# Tuning a nanobody against a Curtobacterium UPF0102 protein

The target is UPF0102 protein EDF64_104345 from Curtobacterium: MEQTPLRNGSLGRFGEDRAAEWLEERGFRLVERNWRCARGEVDIIAWHSCTLVFIEVKTRSGISTGHPFEAITASKMSRLRRLVPAWFDDHPEVSARAVRIDAVAVHVDGDRVVVEHLEGVR

The starting binder is a 122-residue nanobody: EVQLQASGGGLVQAGGSLRLSCAASGSILSIDVIAWYRQSPGKERELVAKSYDGTTTYADSVKGRFTISNDAAKNTVDLQMNSLKPEDTAVYYCNALLYIDDGGIDGWAGVWGQGTQVTVSS

A model of the two together, with the target as the first chain:
Amino acid sequence: MEQTPLRNGSLGRFGEDRAAEWLEERGFRLVERNWRCARGEVDIIAWHSCTLVFIEVKTRSGISTGHPFEAITASKMSRLRRLVPAWFDDHPEVSARAVRIDAVAVHVDGDRVVVEHLEGVR
Amino acid sequence: EVQLQASGGGLVQAGGSLRLSCAASGSILSIDVIAWYRQSPGKERELVAKSYDGTTTYADSVKGRFTISNDAAKNTVDLQMNSLKPEDTAVYYCNALLYIDDGGIDGWAGVWGQGTQVTVSS
Repeated sequence: MEQTPLRNGSLGRFGEDRAAEWLEERGFRLVERNWRCARGEVDIIAWHSCTLVFIEVKTRSGISTGHPFEAITASKMSRLRRLVPAWFDDHPEVSARAVRIDAVAVHVDGDRVVVEHLEGVR
Repeated sequence: EVQLQASGGGLVQAGGSLRLSCAASGSILSIDVIAWYRQSPGKERELVAKSYDGTTTYADSVKGRFTISNDAAKNTVDLQMNSLKPEDTAVYYCNALLYIDDGGIDGWAGVWGQGTQVTVSS
């Protein structure tokens, strides 16, 4: 594991790394990270049992107020929903009987890291 | 439960044509990705044709001879196969990523149809 992020974009990468570790500890098997297409990006894609899960990671630092998941809006969900078929188009060898979108919030306050996970974001 | 029902296979002479059809049933909100695969004896299953977001893709071995089409109103996926060759002999499978309404919980299901045998004699 690399040291603490050093640049503006590094907090997001640090949070994503923490999210990936947290998910693996809870039985997720990671398939891909930071998959990008013309329509956007998916942070983490992973199997959880027989369900393929597309995961949005949100990282916050310092004096963050409100719940991390309150920022997951219908418009963000609509964007993620369009990315799921795009991913399958790019991975024709993959078949999944169930597909889900999850959100993971990583809250960083000094040395303290807290992870929250919301299964089945609509 | 959602299902795909395949039909249209059979025996045909080289140079002939067949039309495979695959019908989706169940509580389907949309068909997001559609594909036809085939598997010849002793070989791995291969992608033959795919349709996503108005774009079609074909394996090099069938390009110009096969045409995939779908009818969203009828929830069907067709594969028109012309100028058939003995090497097109295989079991053909349809596959779809369906967006479904499962009792108020929307999501995707990847569904395979049963295989249909196509045999091309010289």

The site centers on a target helix bearing Arg81, Val84, Pro85, Ala86, Phe88 and Asp89, with a neighboring loop and strand. All three of the nanobody's binding loops, CDR1 to CDR3, meet at target Pro85. Binder Trp108 lies across the helix and strand, while binder Lys50 and Asp53 form salt bridges with target Asp89 and Arg39, respectively.

Numbering runs sequentially along each chain, with no antibody scheme, and every replacement is in the binder. All structures and binding outcomes here are predictions from a modeled interface, not measurements.

## 1. Leu97Tyr

Leu97, in CDR3, rests against target Pro85 and Phe88. With tyrosine in its place, predicted affinity decreases sharply, and the model finds no reliable binding arrangement. The larger ring and its hydroxyl may fit this nonpolar spot poorly. The starting sequence remains the working design.

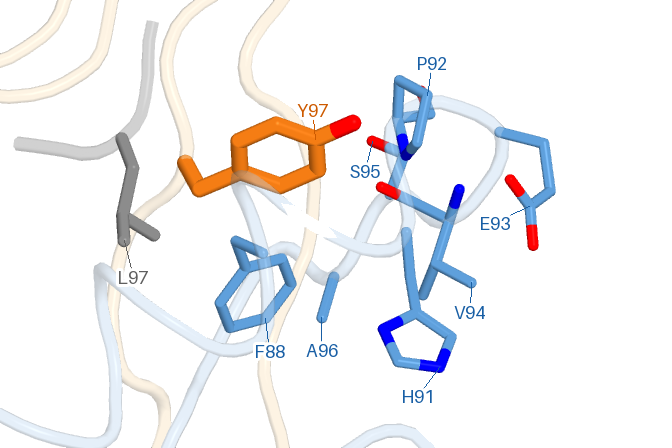
Leu97Tyr overlaid on the earlier pose, with the old side chain gray, the new one orange, and target residues including Phe88, Pro92 and Ala96 blue. Throughout, dashed lines are the polar contacts of just the one model drawn; the description keeps to bonds found in a majority of the models.

## 2. Asp32Arg and Gly104Phe

Asp32 in CDR1 touches target Pro85, and the backbone of Gly104 in CDR3 hydrogen-bonds to target Arg122. The double mutant is far less likely to bind, by the model, and its placement is uncertain. Arginine may be unwelcome on this arginine-rich surface, or the loop may miss glycine's flexibility, but the two effects cannot be separated.

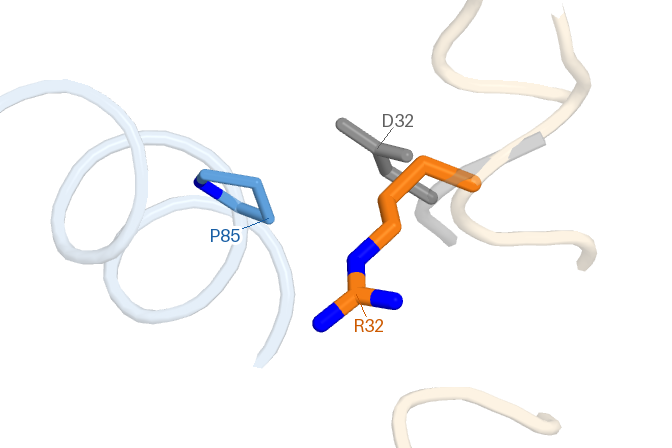
Asp32Arg overlaid on the earlier pose beside target Pro85.

## 3. Tyr52Gly and Leu97Phe

Tyr52 in CDR2 covers target Pro85, Ala86 and Asp89, while Leu97 meets target Pro85 and Phe88. Replacing both brings a large decrease in predicted affinity, with no dependable complex to inspect. Removing one ring could uncover the helix and adding the other could crowd it.

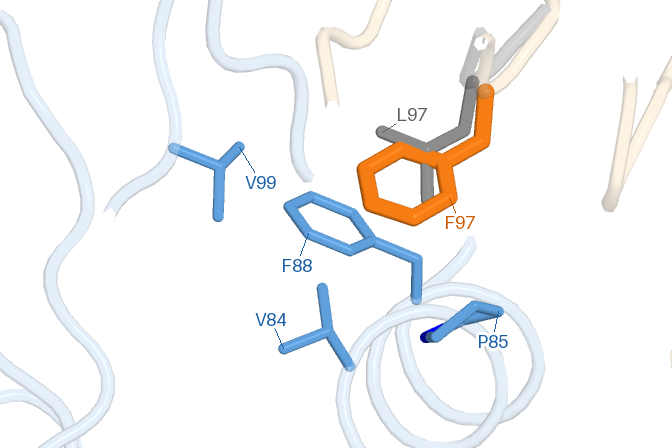
Leu97Phe superimposed on the earlier pose among target Val84, Pro85, Phe88 and Val99.

## 4. Ala109Tyr

Ala109 in CDR3 only grazes target Ala96 and Arg97. Tyrosine here makes the nanobody much less likely to bind, by the model, which cannot settle on a docking position. Binder Trp108 and Gly110 both hydrogen-bond to the target backbone, so a bulky residue between them may disturb that pairing.

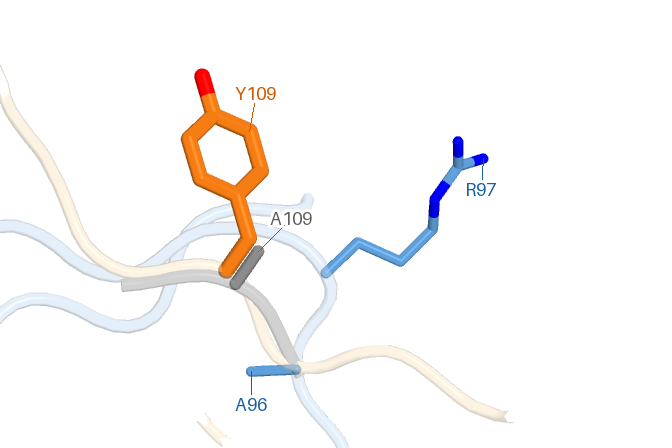
Ala109Tyr next to target Ala96 and Arg97.

## 5. Leu97Gly

This mutant removes the leucine side chain that meets target Pro85 and Phe88. Predicted affinity decreases steeply, and no trustworthy arrangement emerges. Since tyrosine also fares badly, the position seems to need a nonpolar side chain of about leucine's size.

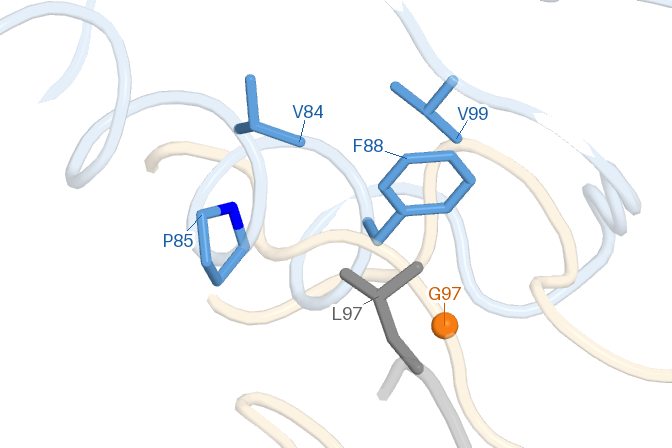
Leu97Gly overlaid on the earlier pose near target Val84, Pro85, Phe88 and Val99.

## 6. Ile34Met

Ile34 in CDR1 has no lasting contact with the target. With methionine there, predicted affinity increases greatly, and this mutant becomes the working design. Met34 makes no steady contact either, so the contacts do not explain the gain. It may alter the nanobody's internal packing and hence how CDR1 sits.

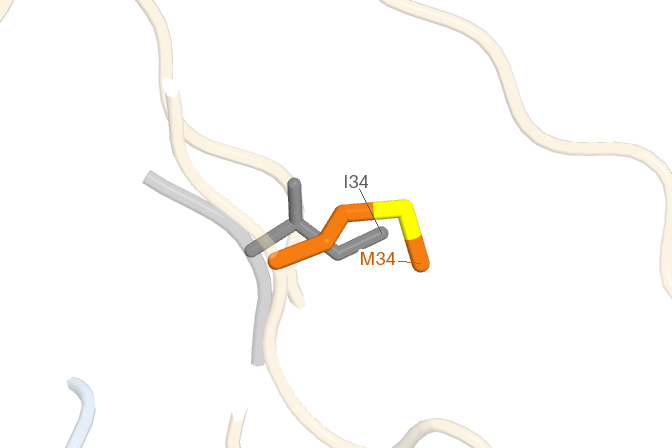
Ile34Met, with no target residue close enough to draw.

## 7. Tyr52Arg

In the working design, Tyr52 lies on target Pro85, Ala86 and Asp89 and hydrogen-bonds to target Arg39. The arginine mutant is far less likely to bind, by the model.

Arg52 keeps the helix contacts and adds a salt bridge to Asp89, but brings a positive charge close to Arg39. Binder Asp32 also loses its contact with Pro85, and binder Lys50 its hydrogen bond to the Asp89 backbone. Repulsion and these losses probably outweigh the new bridge.

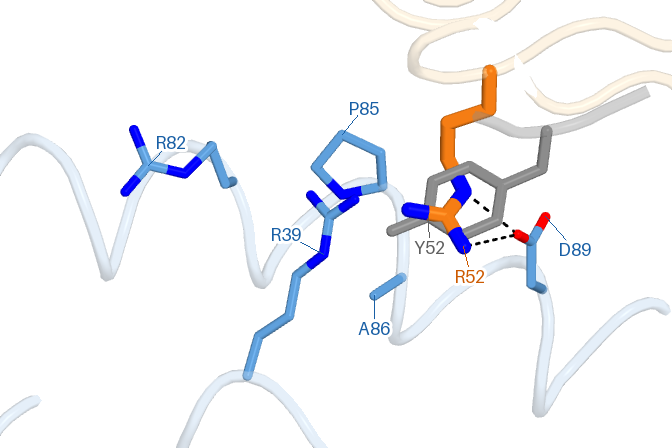
Tyr52Arg among target Arg39, Arg82, Pro85, Ala86 and Asp89.

## 8. Asp32Glu

Asp32 sits against target Pro85, and glutamate keeps its charge while adding one carbon. The result is a large decrease in predicted affinity. Glu32 still touches Pro85, so the contacts offer no clear cause, though the longer reach may misplace the charge.

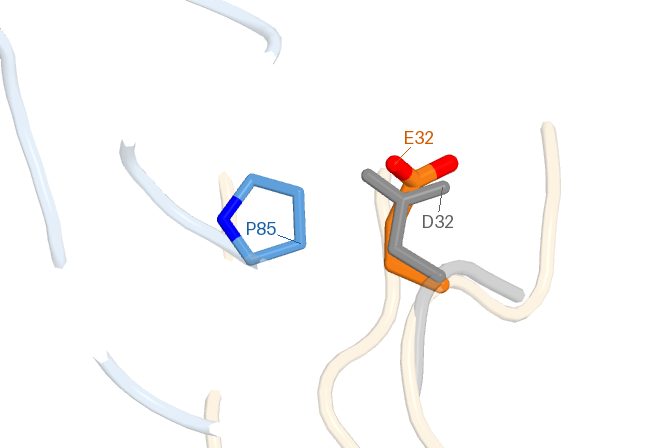
Asp32Glu beside target Pro85.

## 9. Asp32Glu and Gly104Asn

The same replacement beside target Pro85 now comes with one at Gly104, which only brushes target Arg122 in the working design. Predicted affinity decreases, and neither is kept. Glu32 stays on Pro85, while Asn104 finds no stable partner. The loss is milder than with Asp32Glu alone, suggesting that asparagine compensates in some indirect way.

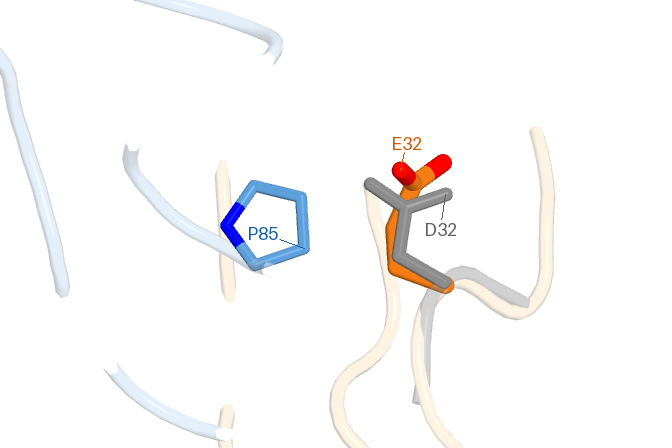
Asp32Glu in the double mutant, with target Pro85.

## 10. Leu97Phe and Ala109Val

Two CDR3 side chains grow: Leu97, against target Pro85 and Phe88, and Ala109, in light contact with target Ala96 and Arg97. By the model, this mutant is much less likely to bind, and its docking is unresolved. Crowding would fit the tyrosine results at both positions, but either replacement could be responsible.

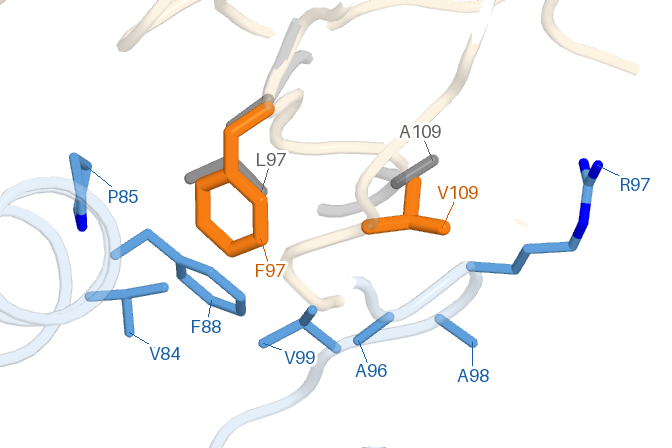
Leu97Phe and Ala109Val overlaid on the earlier pose near target Pro85, Phe88, Ala96 and Arg97.

## 11. Leu97Val and Gly110Tyr

Valine shortens the side chain facing target Pro85 and Phe88, while tyrosine replaces the CDR3 glycine whose backbone pairs with target Ala96. Predicted affinity decreases heavily, leaving no credible complex. Valine may underfill its space, tyrosine may obstruct the backbone's approach, or both.

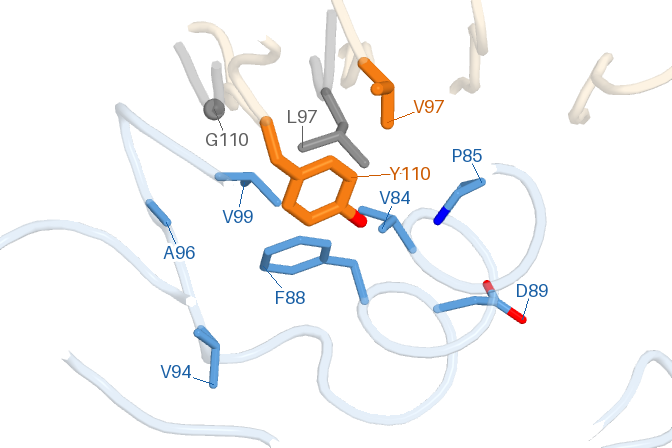
Gly110Tyr and Leu97Val with target residues including Pro85, Phe88, Val94 and Ala96.

## 12. Val33Ile

Val33 in CDR1 contacts target Pro85. With isoleucine, the nanobody is more likely to bind, by the model, and Val33Ile joins Ile34Met in the working design.

Ile33 keeps Pro85 and also reaches target Phe88 and Asp89, while binder Tyr99 gains a hydrogen bond to target Arg81. The extra carbon probably fills spare room along the helix while preserving valine's branched shape.

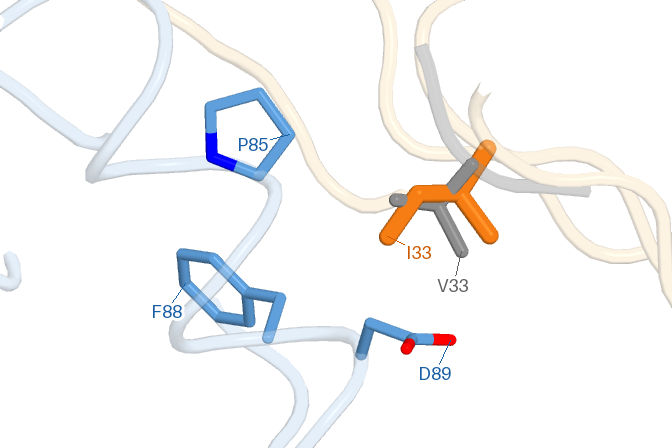
Val33Ile beside target Pro85, Phe88 and Asp89.

## 13. Asp106Trp

Asp106 in CDR3 makes only glancing contact with target Met77, Arg100 and Val121. Tryptophan leaves predicted affinity about the same and is not adopted. It leans on target Arg122, but binder Ile105 loses contact with target Gly120, so gain and loss may cancel.

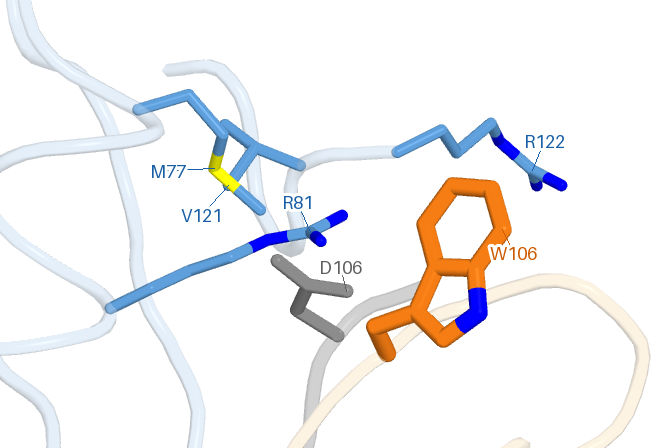
Asp106Trp with target Met77, Arg81, Val121 and Arg122.

## 14. Tyr99Phe

Binder Tyr99, in CDR3, lies against target Arg81 and hydrogen-bonds to it. Without the hydroxyl, the mutant is about as likely to bind, by the model. Phenylalanine keeps the packing and loses the hydrogen bond, which therefore seems to contribute little. The working design retains tyrosine.

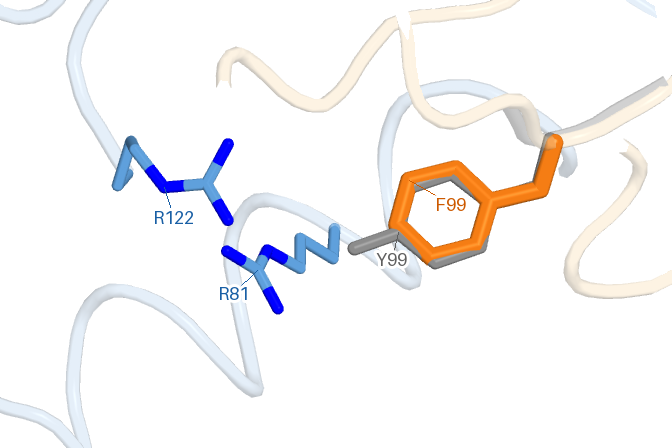
Tyr99Phe near target Arg81 and Arg122.

## 15. Asp101Leu and Asp106Tyr

Two CDR3 acids are replaced: Asp101, with no persistent target contact, and Asp106, which skims target Met77, Arg100 and Val121. Predicted affinity increases, and both replacements enter the working design.

Tyr106 rests on target Arg122 and forms a backbone-to-backbone hydrogen bond with Val121, while Leu101 has no steady partner. Binder Asp32 gains a salt bridge to target Arg81 as binder Tyr99 loses its hydrogen bond there. Tryptophan at 106 also reaches Arg122, without net benefit, so the new backbone bond and salt bridge are plausible causes. Neither replacement can take the credit alone.

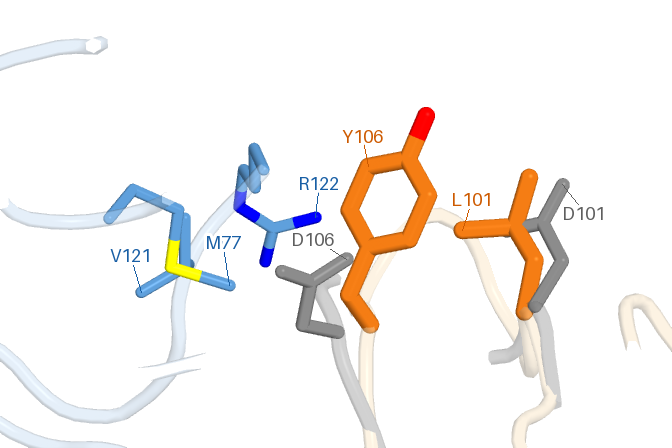
Asp106Tyr and Asp101Leu with target Met77, Val121 and Arg122.

## 16. Ile105Glu

Ile105 in CDR3 nestles against target Gly120 and Arg122. Predicted affinity is essentially unchanged with glutamate, so isoleucine stays. Glu105 keeps the Gly120 contact and swaps packing against Arg122 for a salt bridge, apparently an even trade.

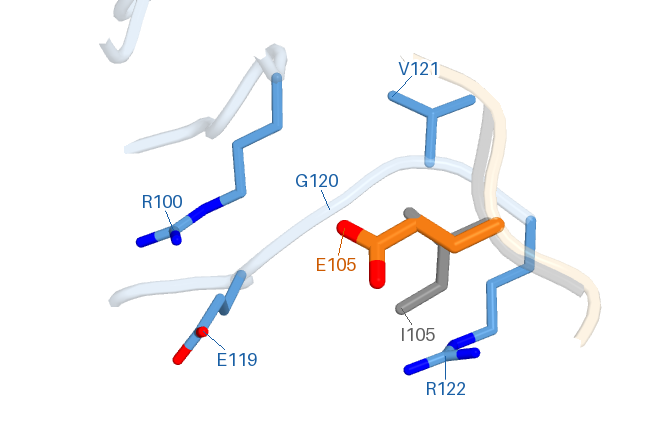
Ile105Glu among target Arg100, Glu119, Gly120, Val121 and Arg122.

## What this target wants

The best design carries Val33Ile, Ile34Met, Asp101Leu and Asp106Tyr. By the model, it is far more likely to bind than the starting nanobody, and its interface is predicted with confidence.

Its sequence is: EVQLQASGGGLVQAGGSLRLSCAASGSILSIDIMAWYRQSPGKERELVAKSYDGTTTYADSVKGRFTISNDAAKNTVDLQMNSLKPEDTAVYYCNALLYILDGGIYGWAGVWGQGTQVTVSS

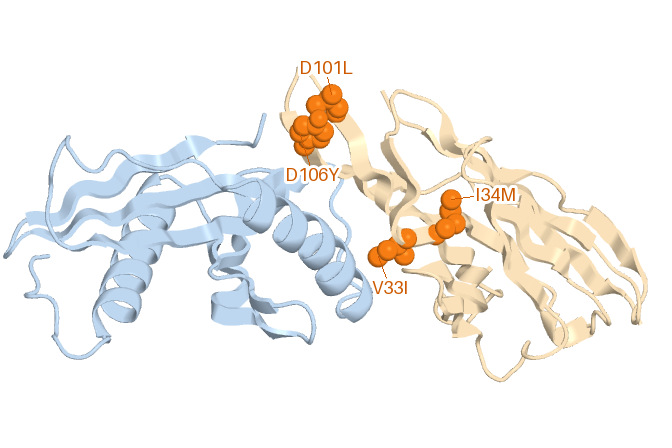
The final complex, with the target pale blue, the binder pale orange and the side chains that differ from the start as orange spheres.

The predictions favor a close nonpolar fit around target Pro85 and Phe88, with isoleucine at binder position 33, leucine at 97 and tyrosine at 52. Binder Trp108, never varied, spans the helix and strand. Methionine at 34 is strongly favored despite having no steady target contact.

Polar contacts surround this core. Binder Asp32, Lys50 and Asp53 pair with target Arg81, Asp89 and Arg39, respectively, and the backbones of binder Tyr106, Trp108 and Gly110 bond to those of target Val121, Val99 and Ala96. The binder has some freedom at 99, 105 and 106, where phenylalanine, glutamate and tryptophan, respectively, are tolerated.

The predictions argue against resizing binder Leu97, lengthening Asp32, or placing a positive charge at 52, near target Arg39. They also favor small residues at binder positions 109 and probably 110, where the two backbones come together.